# Mutating a minibinder against a cyanobacterial pentapeptide repeat protein

The starting design was an 89-residue helical minibinder that lay against a loop-rich face of its target, a pentapeptide repeat protein from Cyanophyceae. All structures and binding effects described here were computed, and none were measured.

Target sequence: MTGADLFGASLISASLSDAILRDANLFSANLTWTACHRTDFTGATLNHMNASSASFTNATLNFFEYAILIFANFERAVGKLSLRSQSNLLWNTTMPDGTVEKGPYIRN

Starting binder: SDELFDIELNPEGLEVLIRFIEDAADILNEYRDDLSEEDKKAAKEVMSAAREAEKKGNDPSALKKVSKKTLDRFFEAFRKALEKKRAEQ

Folding the sequences together gives this model.
């Protein structure tokens, strides 16, 4: 799935656990309730996505920008961990260190 | 921050918030029969403010007038509706 074109794709309730999505285009994709456990997003475009209630536990992240990350779980994620910047919406979001951003939180 | 809302309403943050409100409103409308009257009132107020902000070129003024209590109620109503939608899938 390296370099996959998933622009605006609906992946609601999908399982992408253990997937390799390096350099994939997930711009505006909807990952509501998606399982992304140990998924490799190195170099992926994750902007403008809806990741409500998605799980990214142990995933390798690229930058999220302008994303809806409410109820998402990033526990033990690695890579680009700057979730509290670039205008992402956080609310009850589990951060990589296991703490919870109660939110609602949006900062540039 | 220990505040209930830590939302920066610069142009970038406002765009994300409006997009979320519009998406959330669709789900809330889908489950409107399960909403309390207080939830419906909060949803109407938040949606009206988001529409006004968007109409004026992403001017945050209307959204800044929405109380933190009303915004919190909106988010909580959405959480409940989303959980119900999940259970139906």

In the binder's N-terminal loop, Asp6 and Glu8 made backbone hydrogen bonds to the target's tail, from Pro104 to Asn108. On binder helix 1, Val16 and Arg19 met target Tyr66, while Phe20 covered target Ile68, Ile70 and Leu89. Binder helix 4 ran across the target's aromatic Trp91, Phe71 and Trp33.

Each step mutated the best binder so far, called the reference, and was compared with it. Mutations carried forward only when their variant became the reference.

## Step 1: p.Glu8Leu

With p.Glu8Leu, predicted binding was weaker. Glutamate had hydrogen-bonded to the backbone of target Ile106 and Asn108 and rested against Arg107, whereas leucine held no lasting contact. Binder Phe5 and Asp6 also lost contacts, suggesting that a hydrophobic residue here unsettled the neighbouring loop.

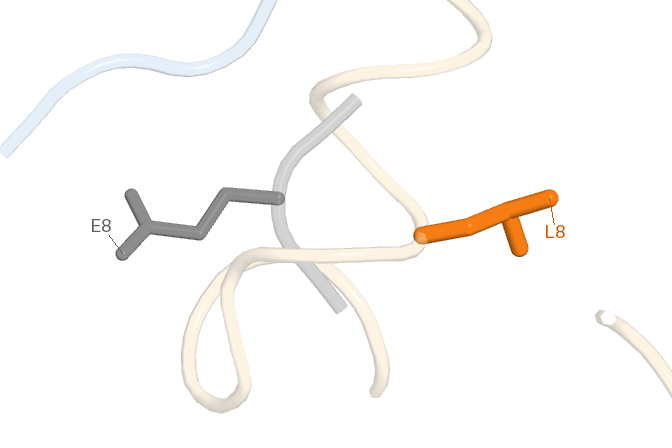
The p.Glu8Leu site, with the old binder overlaid on the new pose, shows the old side chain in gray and the new in orange; target residues, blue in close-ups, are too distant to appear. These views use one predicted model apiece and draw its polar contacts as dashes; only those that persist from model to model count as bonds in the text.

## Step 2: p.Asp6Trp, p.Glu8Thr, p.Phe75Trp

Combining p.Asp6Trp, p.Glu8Thr and p.Phe75Trp was predicted to be severely damaging. No reliable pose emerged. Removing the salt bridge from binder Asp6 to target Arg107 was a plausible cost, as was crowding target Trp91 and Pro104 with a larger ring, but the effects could not be separated.

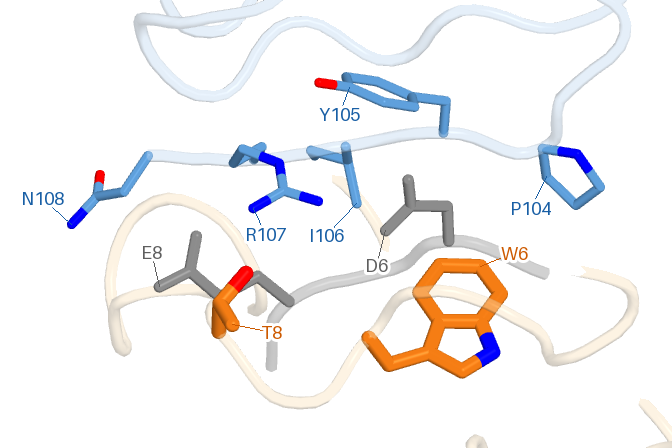
Mutations p.Glu8Thr and p.Asp6Trp beside target Pro104 through Asn108.

## Step 3: p.Leu4Ile, p.Arg79Phe

The variant with p.Leu4Ile and p.Arg79Phe was far less likely to bind, by the model. Binder Leu4 had only grazed the target, while Arg79 had lain against target Phe71 and Trp91. That made the arginine the likelier loss, though there was no trustworthy pose to check.

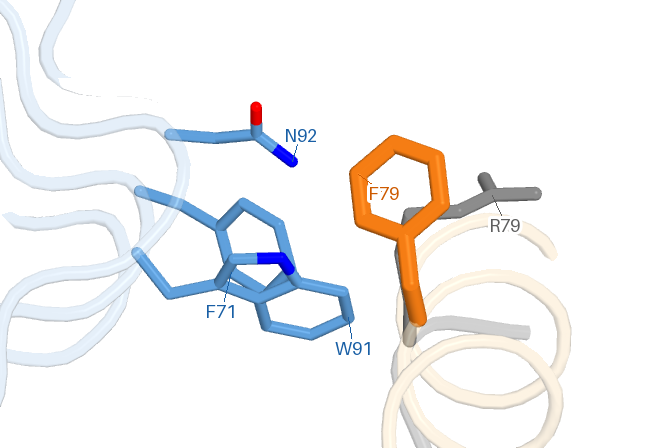
Mutation p.Arg79Phe with target Phe71, Trp91 and Asn92.

## Step 4: p.Glu12Gln, p.Asp23Leu, p.Phe75Leu

Together, p.Glu12Gln, p.Asp23Leu and p.Phe75Leu were predicted to improve binding greatly, and this variant became the reference. Each position kept its partners: Gln12 met target Tyr66, Leu23 brushed target Asn50 and Ile68, and Leu75 sat on target Trp91 and Pro104. Binder Val16 also gained target Ile106, while Arg79 left target Trp91.

Removing two negative charges beside a largely hydrophobic surface may have made it easier to bury, or leucine may have fitted better at position 75. No mutation could be credited individually.

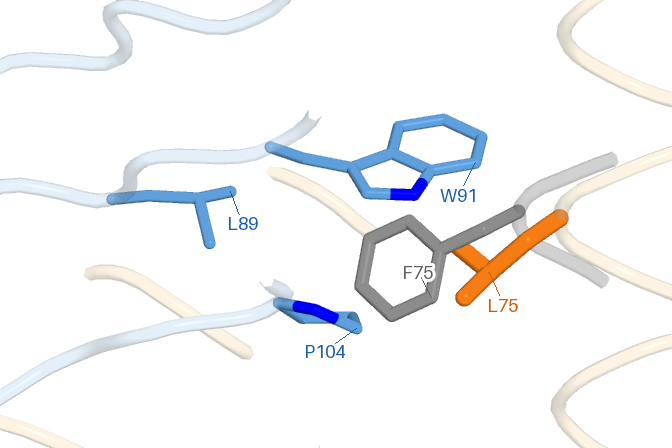
Mutation p.Phe75Leu among target Leu89, Trp91 and Pro104.

## Step 5: p.Glu8Asp, p.Arg79Gln, p.Lys85Phe

A binder carrying p.Glu8Asp, p.Arg79Gln and p.Lys85Phe was predicted to bind more weakly. The shorter Asp8 kept its backbone pairing with target Ile106 but no longer bonded to target Asn108. Gln79 and Phe85 met target Phe71 and Trp33, respectively, as their predecessors had, so the added ring found no new partner.

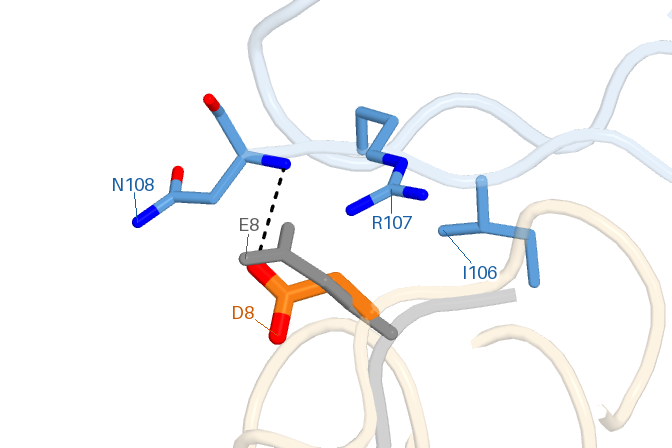
Mutation p.Glu8Asp alongside target Ile106, Arg107 and Asn108.

## Step 6: p.Phe5Val, p.Val16Asp, p.Arg19Met

After p.Phe5Val, p.Val16Asp and p.Arg19Met, predicted binding was much weaker, and the binder could not be placed with confidence. Val16 had nestled against target Tyr66 and Ile106, where burying a charge would probably be costly. Methionine also lacked the donors that let Arg19 hydrogen-bond to the backbone of target His48 and Tyr66, and Val5 offered target Pro104 no ring.

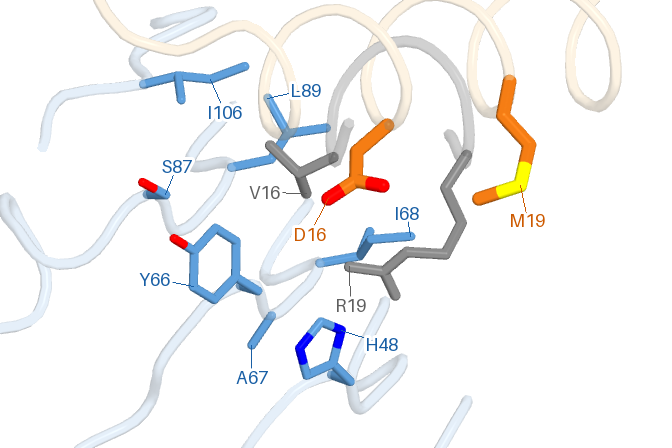
Mutations p.Val16Asp and p.Arg19Met near target His48, Tyr66, Ile68 and Ile106.

## Step 7: p.Phe5Leu, p.Leu23Ala

The pair p.Phe5Leu and p.Leu23Ala was predicted to impair binding. Leu5 only skimmed target Pro104, and Ala23 gave up the light touch on target Asn50 and Ile68. Aromatic rings stack well on proline, so losing that arrangement may have contributed.

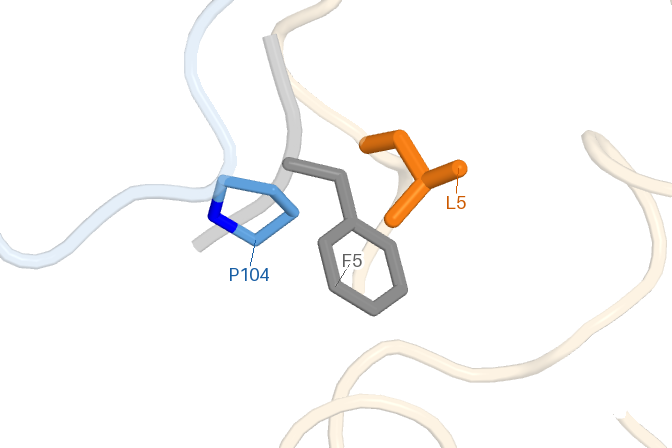
Mutation p.Phe5Leu next to target Pro104.

## Step 8: p.Leu4Thr, p.Gln89Val

Introducing p.Leu4Thr and p.Gln89Val made the design less likely to bind, by the model. Thr4 lost leucine's faint contact with target Gly103 and Pro104. Val89 scarcely reached target Trp33, on which the longer glutamine had rested, so both ends of the binder appeared to loosen.

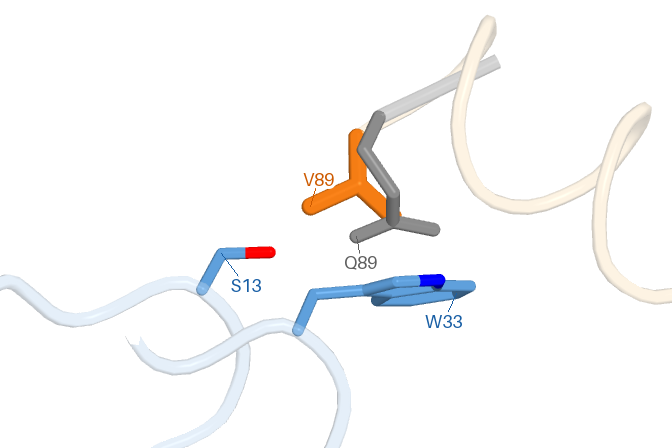
Mutation p.Gln89Val with target Ser13 and Trp33.

## Step 9: p.Phe5Tyr

On its own, p.Phe5Tyr was predicted to be advantageous, and it joined the reference. Tyrosine kept the contact with target Pro104 and extended it to Gly103. The hydroxyl-bearing ring probably covered a little more of the tail, although no new hydrogen bond appeared.

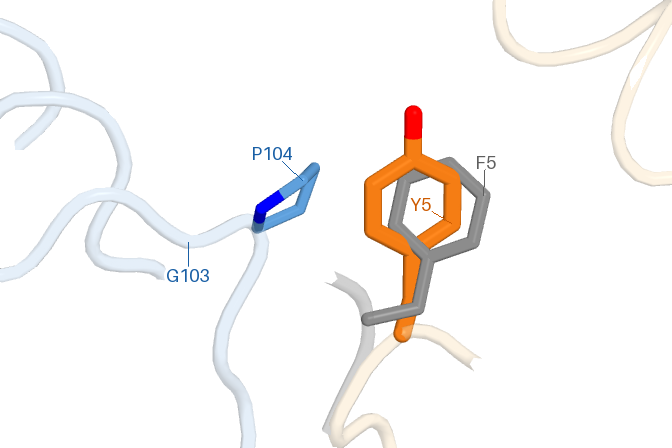
Mutation p.Phe5Tyr beside target Gly103 and Pro104.

## Step 10: p.Lys85Arg

The mutation p.Lys85Arg was predicted to be damaging. Both side chains were positively charged and both lay against target Trp33, so the contacts did not explain the difference.

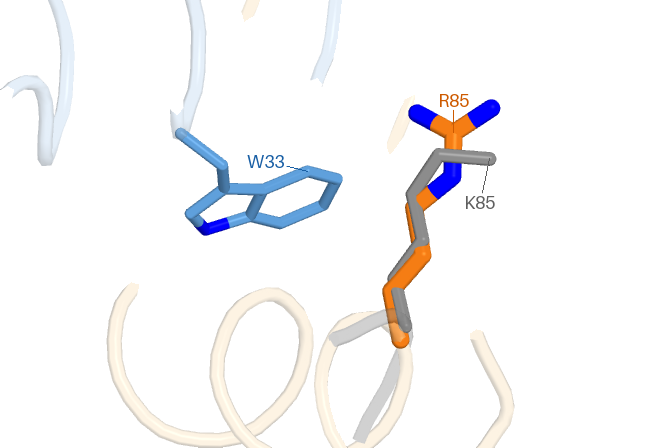
Mutation p.Lys85Arg at target Trp33.

## Step 11: p.Leu9Ala

Predicted binding weakened with p.Leu9Ala. Leucine had made no persistent target contact, and alanine only brushed target Ile106 and Asn108. Elsewhere, binder Ile7 left target Pro104, and binder Leu17 traded target Ile106 for Leu89. Leu9 may therefore have helped position the loop relative to helix 1.

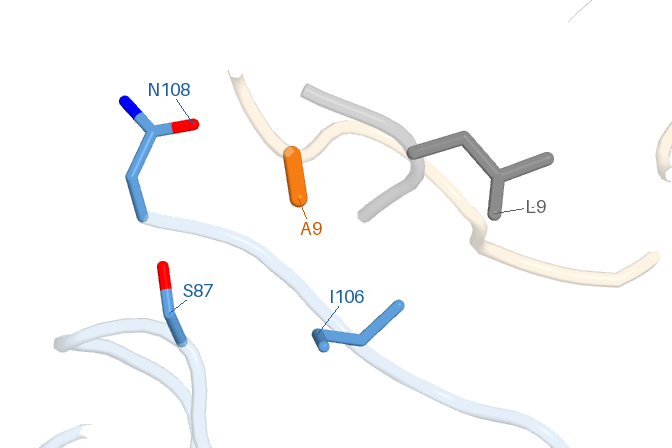
Mutation p.Leu9Ala near target Ser87, Ile106 and Asn108, with the old binder overlaid on the new pose.

## Step 12: p.Leu9Ala, p.Asn10Ser

Pairing p.Leu9Ala with p.Asn10Ser was also predicted to impair binding. Ala9 now reached target Ile106, and Ser10 turned a glancing contact with target Asn108 into a hydrogen bond through its own backbone. The losses at binder Ile7 and Leu17 recurred, however, and the additions apparently did not compensate.

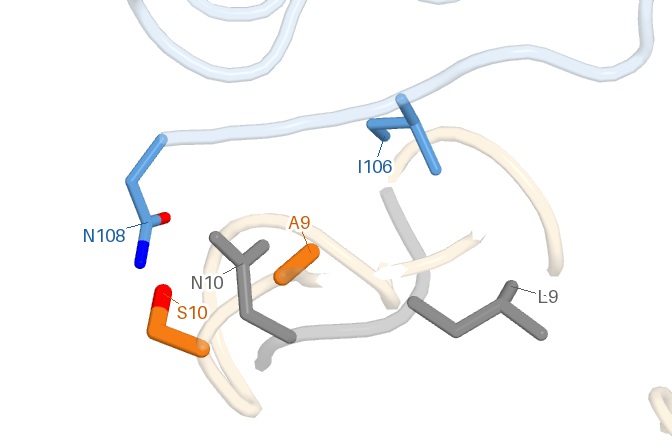
Mutations p.Leu9Ala and p.Asn10Ser by target Ile106 and Asn108, with the old binder superimposed on the new pose.

## Step 13: p.Leu9Ala, p.Arg79Lys

With p.Leu9Ala and p.Arg79Lys, the design was predicted to bind more weakly. Lysine preserved arginine's contact with target Phe71, but the pose shifted, and binder Val16 and Leu17 both left target Ile106. Every Ala9 variant had lost that Leu17 contact, consistent with a supporting role for Leu9.

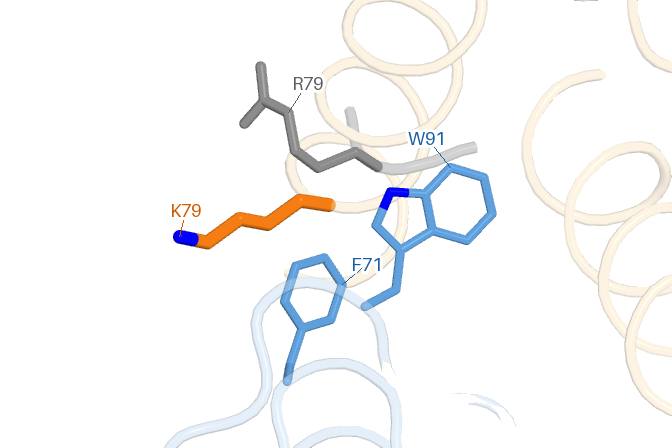
Mutation p.Arg79Lys with target Phe71 and Trp91.

## Step 14: p.Leu23Glu, p.Met47Val

The combination of p.Leu23Glu and p.Met47Val was predicted to be damaging. Glu23 gained a hydrogen bond to target Asn50, but returning a charge to the neighbourhood of target Ile68 may have cost more. Neither residue at binder position 47 engaged the target steadily, though an effect on the fold remained possible.

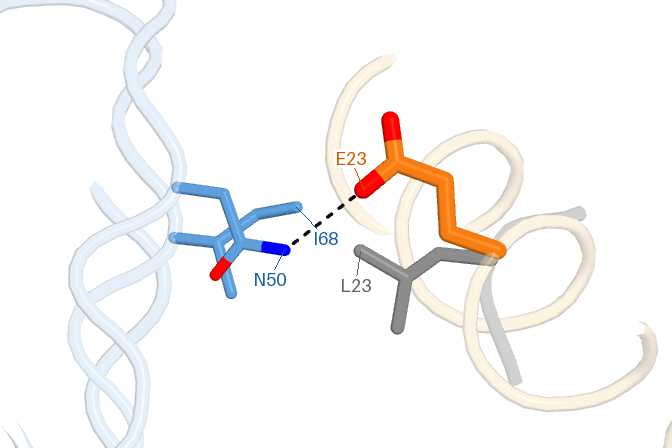
Mutation p.Leu23Glu near target Asn50 and Ile68.

## Step 15: p.Glu8Gln, p.Leu75Val

Making p.Glu8Gln and p.Leu75Val together weakened predicted binding. Gln8 retained the hydrogen bonds but, being neutral, lost the salt bridge that Glu8 made to target Arg107 in this reference. Val75 kept target Trp91 and exchanged Pro104 for Ile70 and Phe71. Either the missing charge or valine's poor helix propensity could have been responsible.

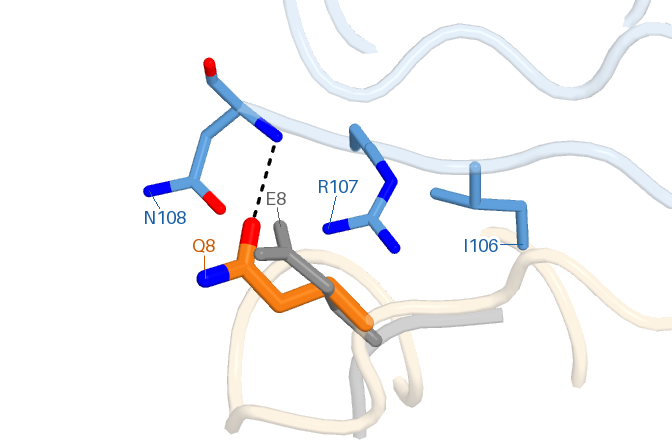
Mutation p.Glu8Gln beside target Ile106, Arg107 and Asn108.

## Step 16: p.Ile7Phe, p.Arg19Ile, p.Leu82Thr

The set p.Ile7Phe, p.Arg19Ile and p.Leu82Thr was predicted to impair binding severely. Phe7 lost target Ile106, and Thr82 lost target Phe71. Ile19 gave up both target His48 and the hydrogen bond to the target's Tyr66 backbone. With binder Asp6 also losing its backbone pairing, the damage appeared to span all three binding segments.

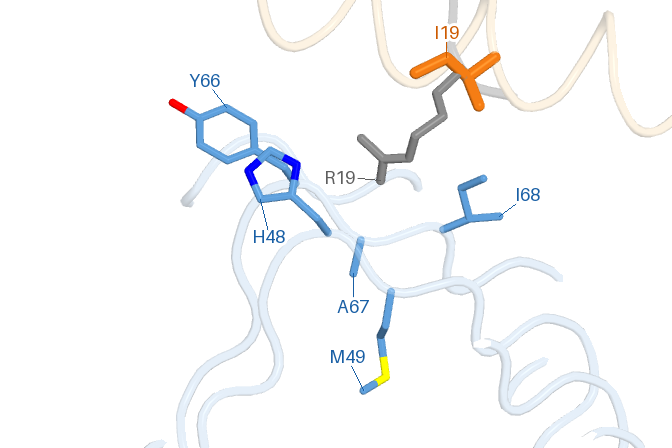
Mutation p.Arg19Ile among target His48, Tyr66 and Ile68.

## Step 17: p.Phe20Glu, p.Phe78Gln, p.Lys85Arg

Adding p.Phe20Glu, p.Phe78Gln and p.Lys85Arg left the design far less likely to bind, by the model, with no dependable pose. Phe20 had covered target Ile68, Ile70 and Leu89, and Phe78 had met target Ile70 and Trp91. Polar replacements probably suited this greasy patch poorly, and Arg85 had already been unfavorable alone.

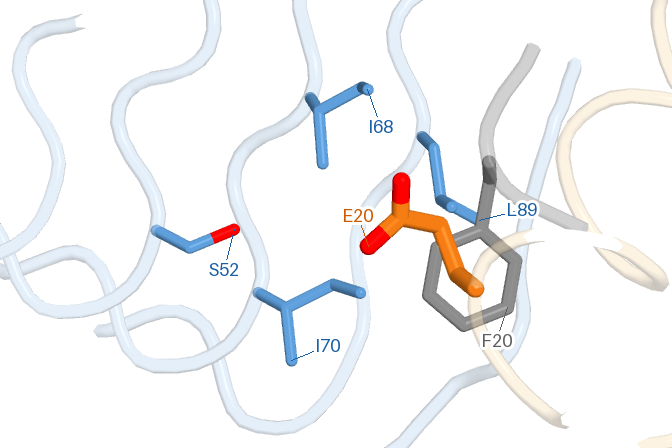
Mutation p.Phe20Glu with target Ser52, Ile68, Ile70 and Leu89.

## Step 18: p.Glu8Asn

For p.Glu8Asn, predicted binding was weaker. Asparagine kept the backbone pairing with target Ile106 and bonded to Asn108, but lost both the packing and the salt bridge with target Arg107. Alongside the aspartate and glutamine variants, this suggested that glutamate's length and charge both mattered.

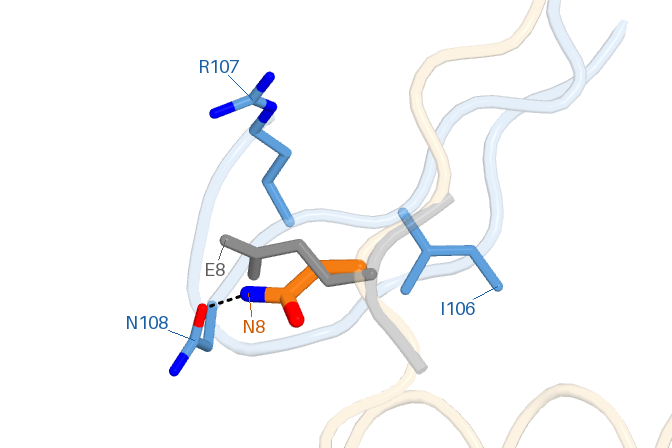
Mutation p.Glu8Asn alongside target Ile106, Arg107 and Asn108.

## Step 19: p.Leu75Met, p.Phe78Leu

The variant with p.Leu75Met and p.Phe78Leu was predicted to bind more tightly and became the reference. Met75 left target Pro104 and spanned Ile70, Phe71 and Trp91, while Leu78 met target Phe71 in place of Ile70 and Trp91. Flexible methionine beside a smaller neighbour may have fitted better, but Val75 had reached the same partners, so those contacts alone did not explain the gain.

The binder's loop also adjusted. Leu9 reached target Ile106 and Asn10 bonded to target Ser87, while hydrogen bonds to the backbone of target Pro104 and Asn108 disappeared.

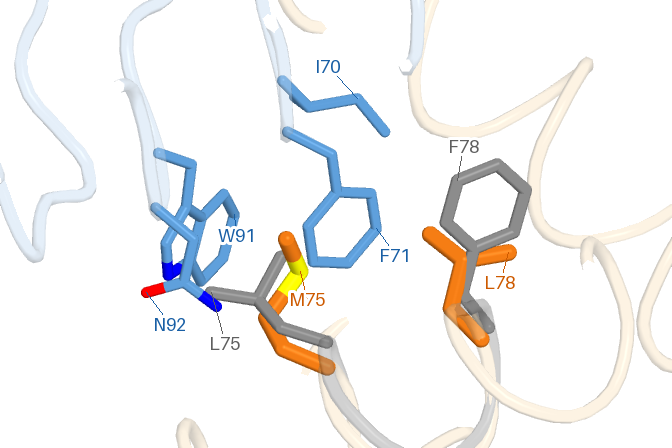
Mutations p.Leu75Met and p.Phe78Leu by target Ile70, Phe71 and Trp91, with the old binder overlaid on the new pose.

## The best design and what the predictions favored

The step 19 variant was the best overall, with much stronger predicted binding than the start and a confidently modelled interface. Relative to the start, it carried p.Phe5Tyr, p.Glu12Gln, p.Asp23Leu, p.Phe75Met and p.Phe78Leu.

Final binder: SDELYDIELNPQGLEVLIRFIELAADILNEYRDDLSEEDKKAAKEVMSAAREAEKKGNDPSALKKVSKKTLDRFMEALRKALEKKRAEQ

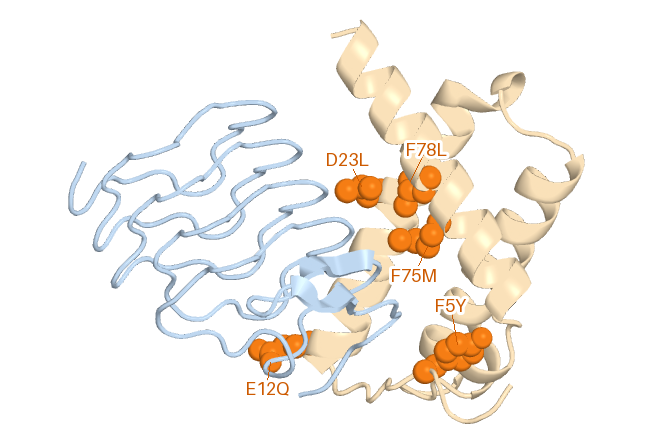
The final complex, with the target pale blue, the binder pale orange and side chains differing from the start as orange spheres.

Along the target's tail, the predictions favored a binder loop that paired with the Ile106 backbone and offered acidic Asp6 and Glu8 to target Arg107. Single mutations supported tyrosine at binder position 5, over target Pro104, along with glutamate at 8 and leucine at 9.

Over target Ile68, Ile70, Phe71, Leu89 and Trp91, they favored hydrophobic binder residues: Val16, Phe20 and the Met75 and Leu78 pair. At the margins, the best binder had uncharged Gln12 and Leu23, Arg19 bonding to the target's Tyr66 backbone, and Arg79 on target Phe71. Binder Leu82, Lys85, Arg86 and Gln89 gathered around target Trp33. Most of this evidence came from combined mutations and was less certain for individual positions.

The predictions argued against putting charged or polar groups on the hydrophobic patch, replacing the loop's acids or Arg19, and trimming Leu9. Even conservative swaps, such as arginine for Lys85, were best avoided unless checked individually.